# Shaping a minibinder against an NADH dehydrogenase subunit

A methionine projects from a long helix of the target, offering a flexible, nonpolar side chain in a site that also holds tyrosines, arginines and glutamates. The target is NADH dehydrogenase [ubiquinone] 1 beta subcomplex subunit 7 from commelinids, and its partner here is a 66-residue minibinder with two helices.

Target sequence: MAETEIEGVKLGSSKPMIATQEEMVENRVPIPYRDQCAHLLIPLNKCRVAEFYLPWKCENERHAYEKCEYELVMERMLQMQKIRELQAAKKKGTLPGSVLPAPANV

Starting binder: NKELEKIFMAFIKKLEQFDEEDLDYLRENGMDEQAKEVEKLFNKFKKDLFDDYDKFIKKVEESENQ

Modelled complex:
């Protein structure tokens, strides 16, 4: 699988995609929720339907899903902050590895 | 920091959709007092998440000011 990079920072999560495309289609997972946490969303939603959406039910499934999504967003925020820092260093000419001019190039 | 805030708020809005679905169910079924208590718990959890976000932003700002 091709990796996406910006400024040398690999995008995407260190978490694997566990839910298969078939599972997400069969369980009608909405497109924005088809991420590395979908394997936890599917049992959460099955529990919520079975328990009539009562919020004190399904606490374990909800916690596992919310923790997974929190970890994804924190990883993305750290990646974006690193990209910001690298882009800012390039504009100031302070990033040694990527801003040192090669004598043969420029 | 506006881009970081957008990422965090997208996550918060995803959680708020679940919270509102649960609260709507309780209110539609005449369980208004239970909905008030559950809403307090949901708001406390969100407050804890915002506190974590604020700590993250302070560390980012300290790093950028060095």

That methionine is M77, and the starting binder surrounds it with L4, I7, F8, Y53 and F56. Both chains have a tyrosine at position 53, so watch which is meant.

All structures here are predicted, and the binding outcomes are computed from them rather than measured. Each trial makes one or more swaps in the template, the best design so far.

## Trial 1: D22V

Against the template, the D22V variant is predicted to tie on affinity. In the binder's first helix, D22 forms salt bridges with target R48 and R62. Valine has no charge and only grazes target R48 and Y53, while binder L4 gains contact with target M80. The salt bridges appear dispensable, perhaps because water competes well for such charges. The template stays.

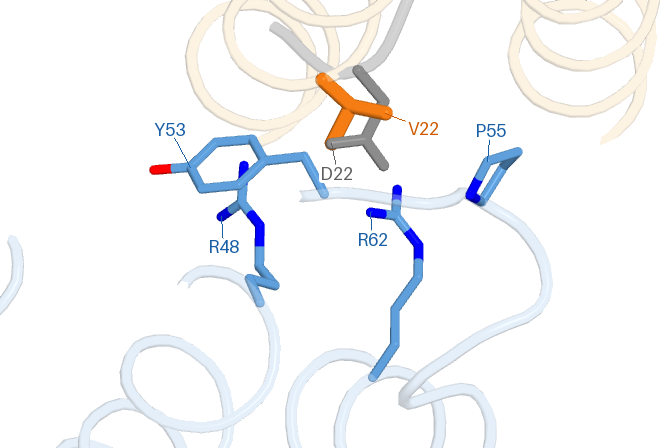
D22V near target R48, Y53, P55 and R62, with the old side chain gray, the new one orange and target residues blue. Dashes in these pictures mark polar contacts in a single prediction; a bond that most other predictions lack is treated as absent in the text.

## Trial 2: N1D and L4I

The N1D, L4I variant is expected to leave this binder about as able to bind the target. At the binder's amino terminus, aspartate turns a hydrogen bond to target R84 into a salt bridge, but binder E64 loses its own bridge to that arginine. Isoleucine keeps leucine's contact with target M77 and adds M80 and Q81. Gains and losses may cancel, and neither swap is kept.

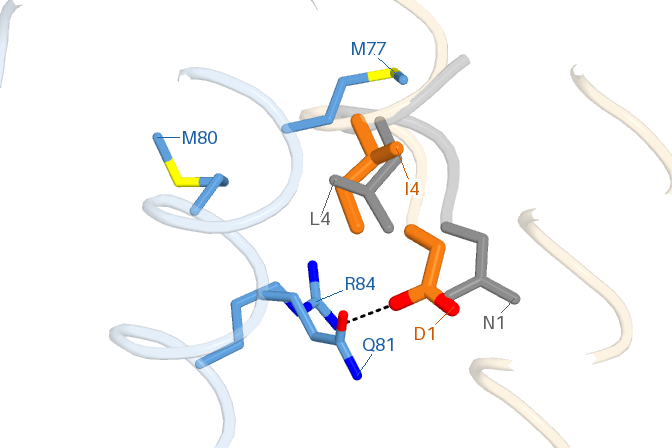
L4I and N1D beside target M77, M80, Q81 and R84.

## Trial 3: F11V

Swap in F11V and the design ends up a far weaker binder in the prediction. F11, in the binder's first helix, lies against target E69, Y70 and V73. With valine, the binder cannot be placed reliably on the target. A likely reason is that this short, branched side chain cannot cover the same surface as a ring, and it is also less suited to a helix. The template keeps F11.

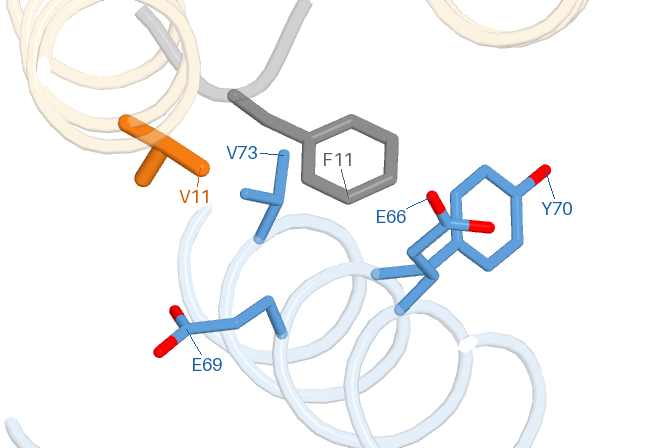
F11V with target E66, E69, Y70 and V73.

## Trial 4: N1K and F11V

Against the template, the N1K, F11V variant loses heavily on predicted affinity. No dependable complex emerges to show what becomes of the hydrogen bond to target R84 or the packing around target Y70. F11V alone is enough for a loss this large, so we learn little about the lysine. Both swaps are dropped.

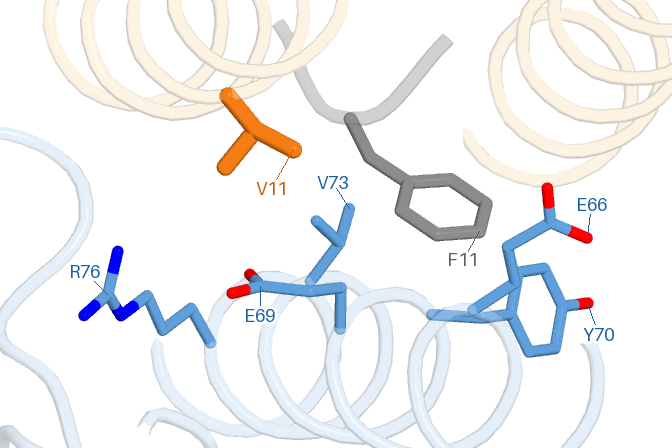
F11V facing target E66, E69, Y70, V73 and R76.

## Trial 5: N1M

The N1M variant is predicted to leave the binder's hold on the target much as it is. Methionine rests against target R84, where asparagine makes a hydrogen bond. Together with trial 2, this suggests that the terminal position accepts quite different chemistries. N1 stays.

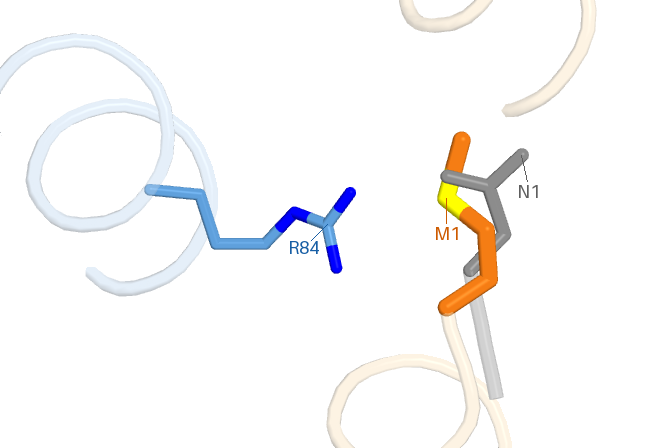
N1M next to target R84.

## Trial 6: N1H and E64A

Swap in N1H and E64A and the modelled binding ends up weaker. In the template, N1 and E64 reach target R84 from opposite ends of the binder chain, by a hydrogen bond and a salt bridge respectively. The variant has no trustworthy placement. Perhaps that arginine needs a good polar partner, which trials 2 and 5 still supply, but the two swaps cannot be judged separately. Neither is kept.

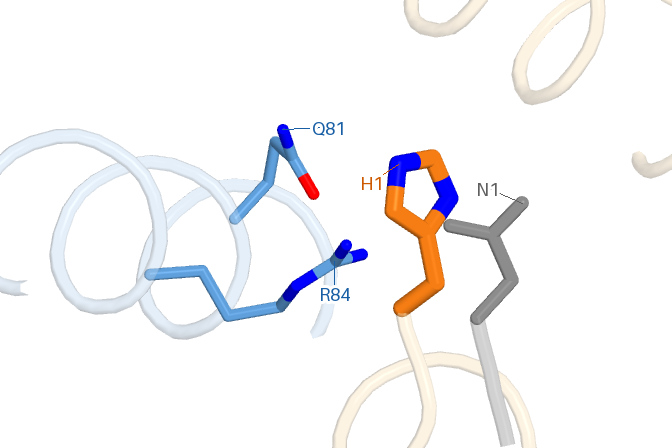
N1H near target Q81 and R84, with the variant laid onto the template's pose.

## Trial 7: L15R and S63K

Against the template, the L15R, S63K variant wins on predicted affinity. Binder L15 simply rests on target E66, whereas arginine forms a salt bridge with it. In the second helix, binder S63 hardly reaches target E85, whereas the longer lysine pairs with its charge. Binder Q34 also gains contact with target W56.

Matching acidic target residues with basic ones plausibly explains the gain, though neither swap can take the credit alone. Both enter the template.

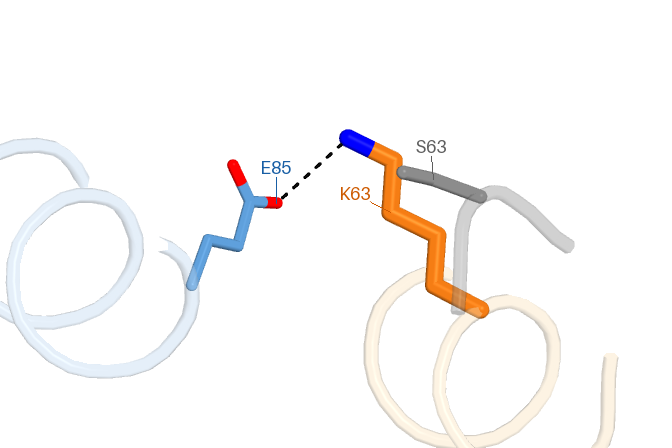
S63K opposite target E85.

## Trial 8: Y53I

The Y53I variant is expected to leave this binder far less able to bind the target. The binder's Y53, in its second helix, leans on target M77, and with isoleucine the bound arrangement becomes uncertain. The ring may help enclose the methionine or brace the binder's own helices; its modest target contact does not by itself explain so large a loss. The tyrosine stays.

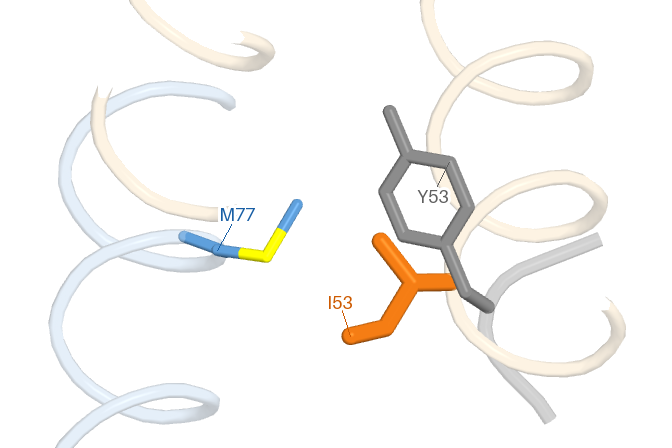
The binder's Y53I swap beside target M77.

## Trial 9: F11K, F56Y and Q66I

Swap in F11K, F56Y and Q66I and predicted binding falls sharply, with no reliable docking. In the template, F11 covers target E69, Y70 and V73, binder F56 lies on target M77 and L78, and binder Q66 has no lasting contact. Given trial 3, losing the ring at position 11 is the natural suspect, although the other swaps may contribute. All are discarded.

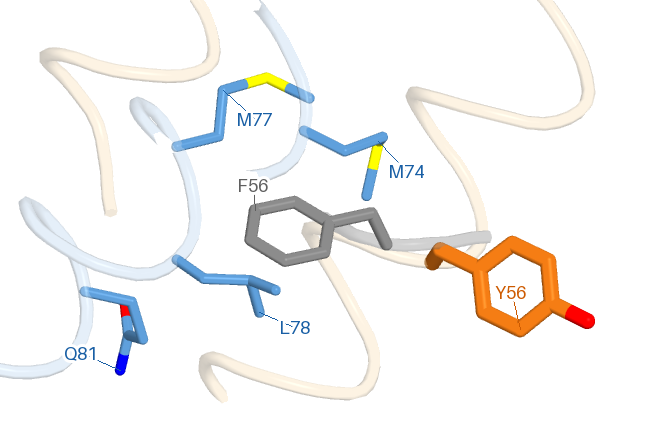
F56Y near target M74, M77, L78 and Q81, with the variant laid onto the template's pose.

## Trial 10: F8W

Against the template, the F8W variant wins on computed affinity by a wide margin. Phenylalanine at this first-helix position touches target M77, while tryptophan spans both V73 and M77. Its larger ring system probably covers this nonpolar patch more fully.

Contacts shift elsewhere too. Binder K14 gains a hydrogen bond to the backbone of target P32, and binder D52 gains one to target Y70. Binder Q17 loses its hydrogen bond to target Y33, and binder F18 leaves target Y65. W8 joins the template.

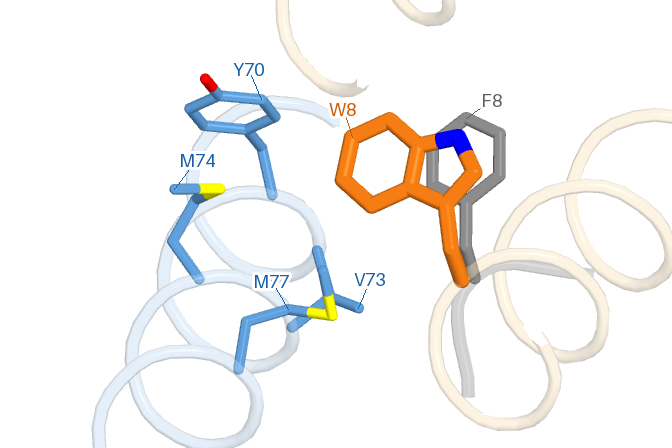
F8W against target Y70, V73, M74 and M77.

## Trial 11: F18Y, E21D and K63I

The F18Y, E21D, K63I variant is predicted to leave the binder much less able to bind. Tyrosine retains phenylalanine's packing with target L41, L44 and R48, adds Y33, and hydrogen bonds to N45 and R48. However, shortening binder E21 to aspartate breaks its salt bridge to target R48, and isoleucine touches target E85 without lysine's charge pairing. Binder R15 also stops packing against target E66.

The lost charge pairs may be responsible, or the hydroxyl may be costly to bury beside leucines. The trial cannot separate these, and the template stands.

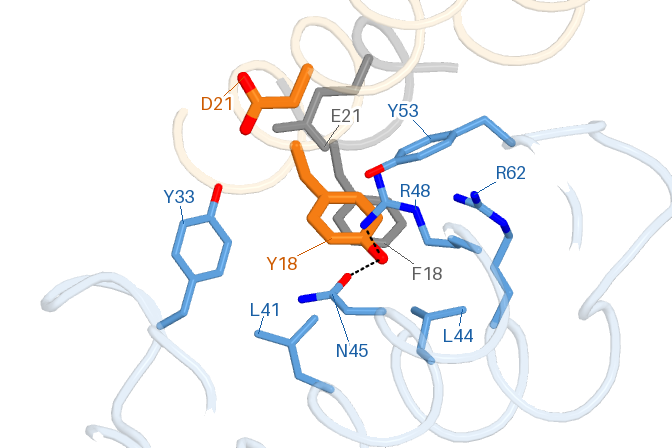
F18Y and E21D among target Y33, L41, L44, N45 and R48.

## Trial 12: I7L, F11P and R15M

Swap in I7L, F11P and R15M and the result is a far weaker predicted binder, with no settled position on the target. The original residues line the binder's first helix: I7 meets target R76, M77 and M80, F11 meets target E69, Y70 and V73, and R15 meets target E66. Proline is the likeliest cause, since it removes the ring and lacks the backbone NH needed in mid-helix, but it is not tested alone. Nothing carries forward.

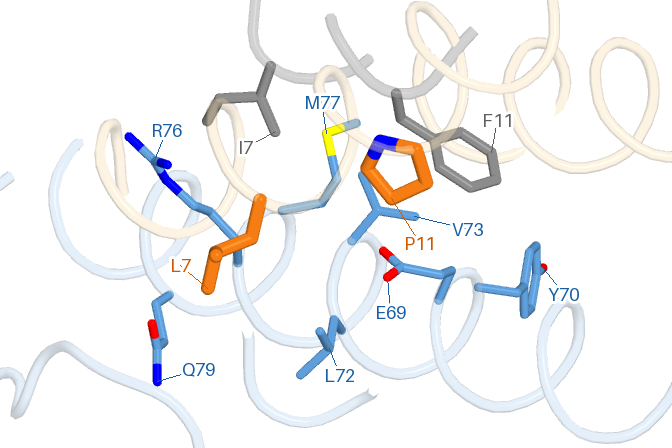
F11P and I7L near target E69, Y70, V73, R76 and M77, with the variant laid onto the template's pose.

## Trial 13: L4F

Against the template, the L4F variant roughly ties on modelled affinity. Leucine already contacts target M77, M80 and R84, and phenylalanine adds Q81. Extra bulk seems to offer little here, perhaps because this position lies nearer the edge of the interface than position 8. L4 stays.

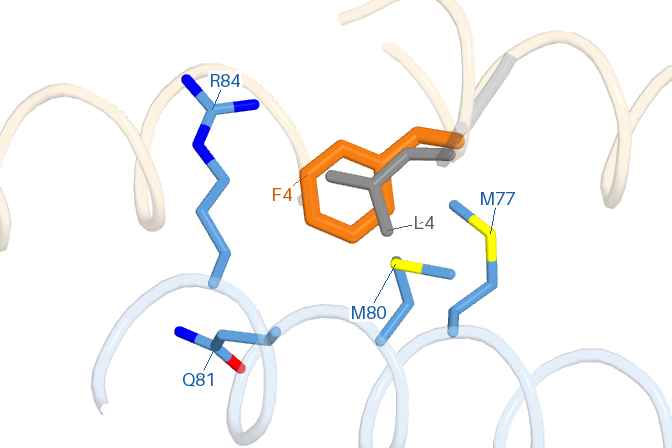
L4F alongside target M77, M80, Q81 and R84.

## Trial 14: E3P, D22Q and V38A

The E3P, D22Q, V38A variant is expected to leave this binder better able to bind the target. Proline keeps glutamate's contact with target M80 but gives up the salt bridge to R84. It sits in the first turn of the helix, where proline is generally well tolerated.

At position 22, aspartate's salt bridges to target R48 and R62 and contact with P55 disappear. Glutamine instead lies against target Y53 and hydrogen bonds to its backbone and to R62. Alanine, like valine, touches target P55. Elsewhere, binder L4, W8 and F18 gain target Q81, Y70 and Y33 respectively, while binder L26 loses target P55.

Glutamine's longer reach is an attractive explanation, but no variant isolates it. All three swaps enter the template.

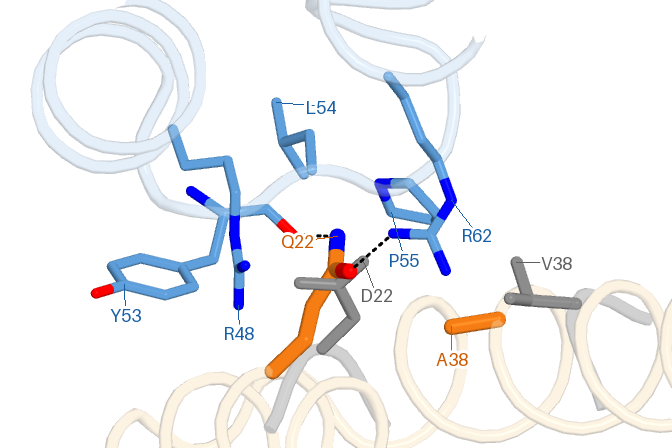
D22Q and V38A with target R48, Y53, L54, P55 and R62.

## Trial 15: Y25K, F42S and F45H

Swap in Y25K, F42S and F45H and the design is predicted to bind much like the template. Lysine keeps contact with target Y53 but loses F52, and serine lets go of target R62. Histidine skims target R62, as phenylalanine does, and also E66. Binder Q22 loses its hydrogen bond to target R62, while binder L26 and E37 pick up target L54 and P55 respectively. These rings seem replaceable, possibly because neighbors compensate. The template is unchanged.

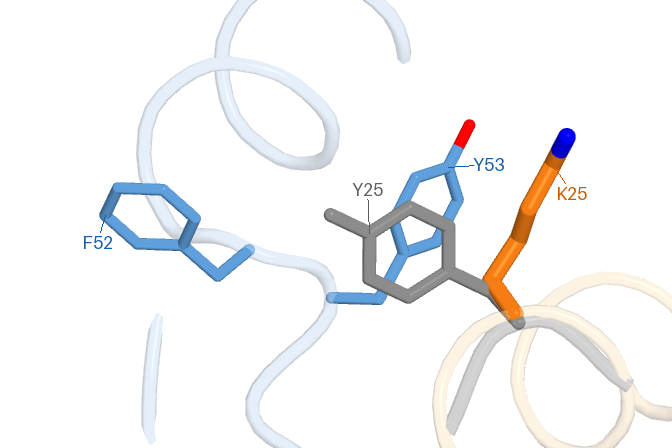
Y25K beside target F52 and Y53.

## Trial 16: F18I and Y25F

Against the template, the F18I, Y25F variant comes out about level on predicted affinity. Binder F18 lies on target Y33, L41, L44 and R48; isoleucine meets Y33 and Y65, with a backbone hydrogen bond to R48. At position 25, the ring still covers target F52 and Y53 without its hydroxyl. Binder Q17 and E21 gain hydrogen bonds to target Y33 and Y53 respectively, which may offset the one lost between binder Q22 and target R62. Neither swap is adopted.

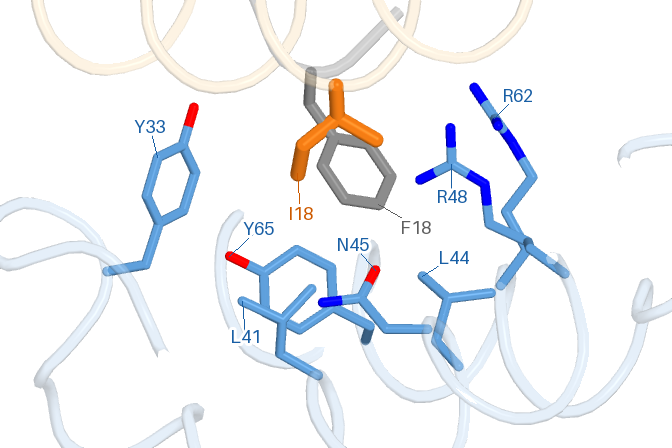
F18I among target Y33, L41, L44, R48 and Y65.

## Trial 17: F56L

The F56L variant is computed to leave this binder about as able to bind. Phenylalanine in the second helix spans target M74, M77 and L78, while leucine reaches only M77. Binder L4 also loses contact with target R84. A nonpolar side chain on the central methionine may be all this position needs. The template retains F56.

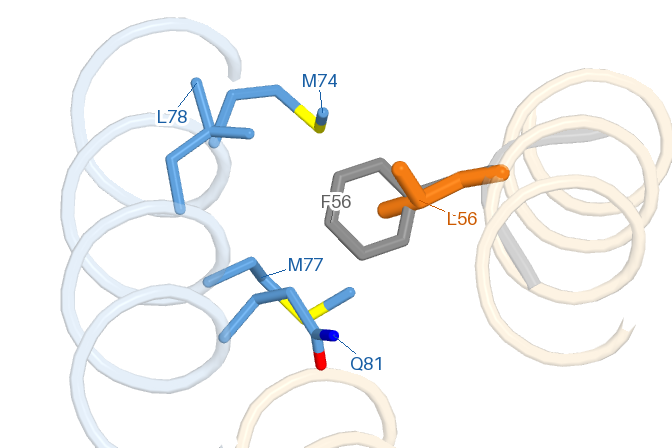
F56L facing target M74, M77, L78 and Q81.

## Trial 18: F18L

Swap in F18L and expected binding ends up close to the template's. Leucine keeps target Y33 and L41, trades packing on L44 and R48 for Y65, and makes a backbone hydrogen bond to R48. Binder Q17 gains a hydrogen bond to target Y33, binder W8 loses target Y70, and binder D19 no longer sits near the like charge of target E66. As in trial 16, position 18 appears not to need a ring. F18 stays.

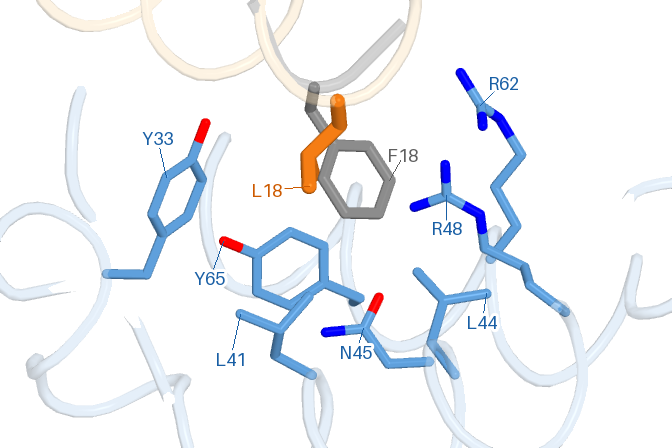
F18L with target Y33, L41, L44, R48 and Y65.

## Trial 19: R15K and F18L

Against the template, the R15K, F18L variant is predicted to be about equal in affinity. Leucine behaves as in trial 18. Lysine only brushes target E66, losing arginine's packing and salt bridge, and target R62 loses its contacts with binder D19, Q22 and F42. Since F18L alone is neutral, the bridge from position 15 seems dispensable in this setting, a caution against crediting it for trial 7. Neither swap is kept.

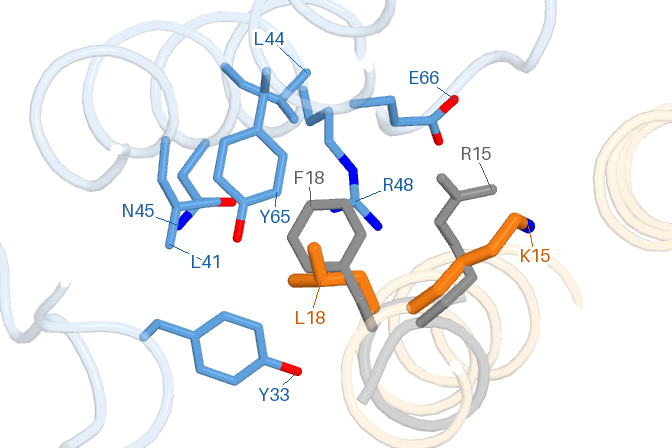
F18L and R15K near target Y33, L41, R48, Y65 and E66.

## The resulting design and what the target wants

The best design is the one from trial 14. It carries E3P, F8W, L15R, D22Q, V38A and S63K, and is predicted to bind far better than the starting design, with a confidently modelled interface.

Final binder: NKPLEKIWMAFIKKREQFDEEQLDYLRENGMDEQAKEAEKLFNKFKKDLFDDYDKFIKKVEEKENQ

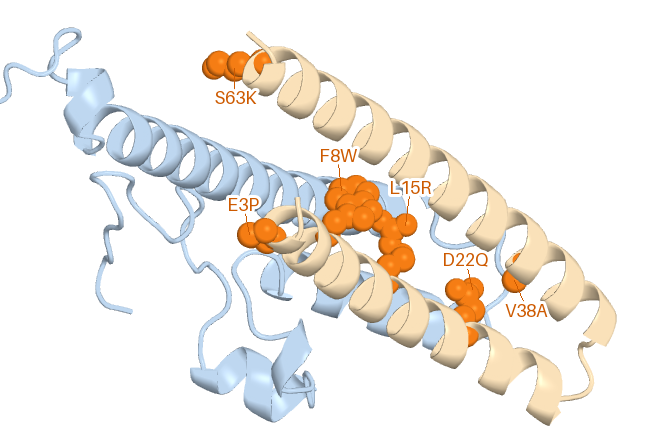
The whole final complex, with the target pale blue, the binder pale orange and side chains that differ from the start as orange spheres.

Above all, the predictions favor large aromatic side chains along the target helix bearing Y70, V73 and M77. Single swaps give the clearest evidence: tryptophan at binder position 8, phenylalanine at 11 and tyrosine at 53. Around this core, binder positions 4, 18 and 56 accept either aliphatic side chains or phenylalanine, and position 1 takes several chemistries.

At the polar margins, the predictions favor basic residues at binder positions 15 and 63, facing target E66 and E85, although the bridge to E66 appears optional. They also favor proline at binder position 3 together with glutamine at 22 and alanine at 38, the latter two beside the target loop containing Y53 and P55. These preferences are supported only as groups.

The predictions argue against replacing binder F11 or Y53 with smaller branched residues, and every variant lacking F11 fares much worse. Also avoid N1H with E64A, which alters the partners of target R84, and F18Y with E21D and K63I, which gives up salt bridges to target R48 and E85.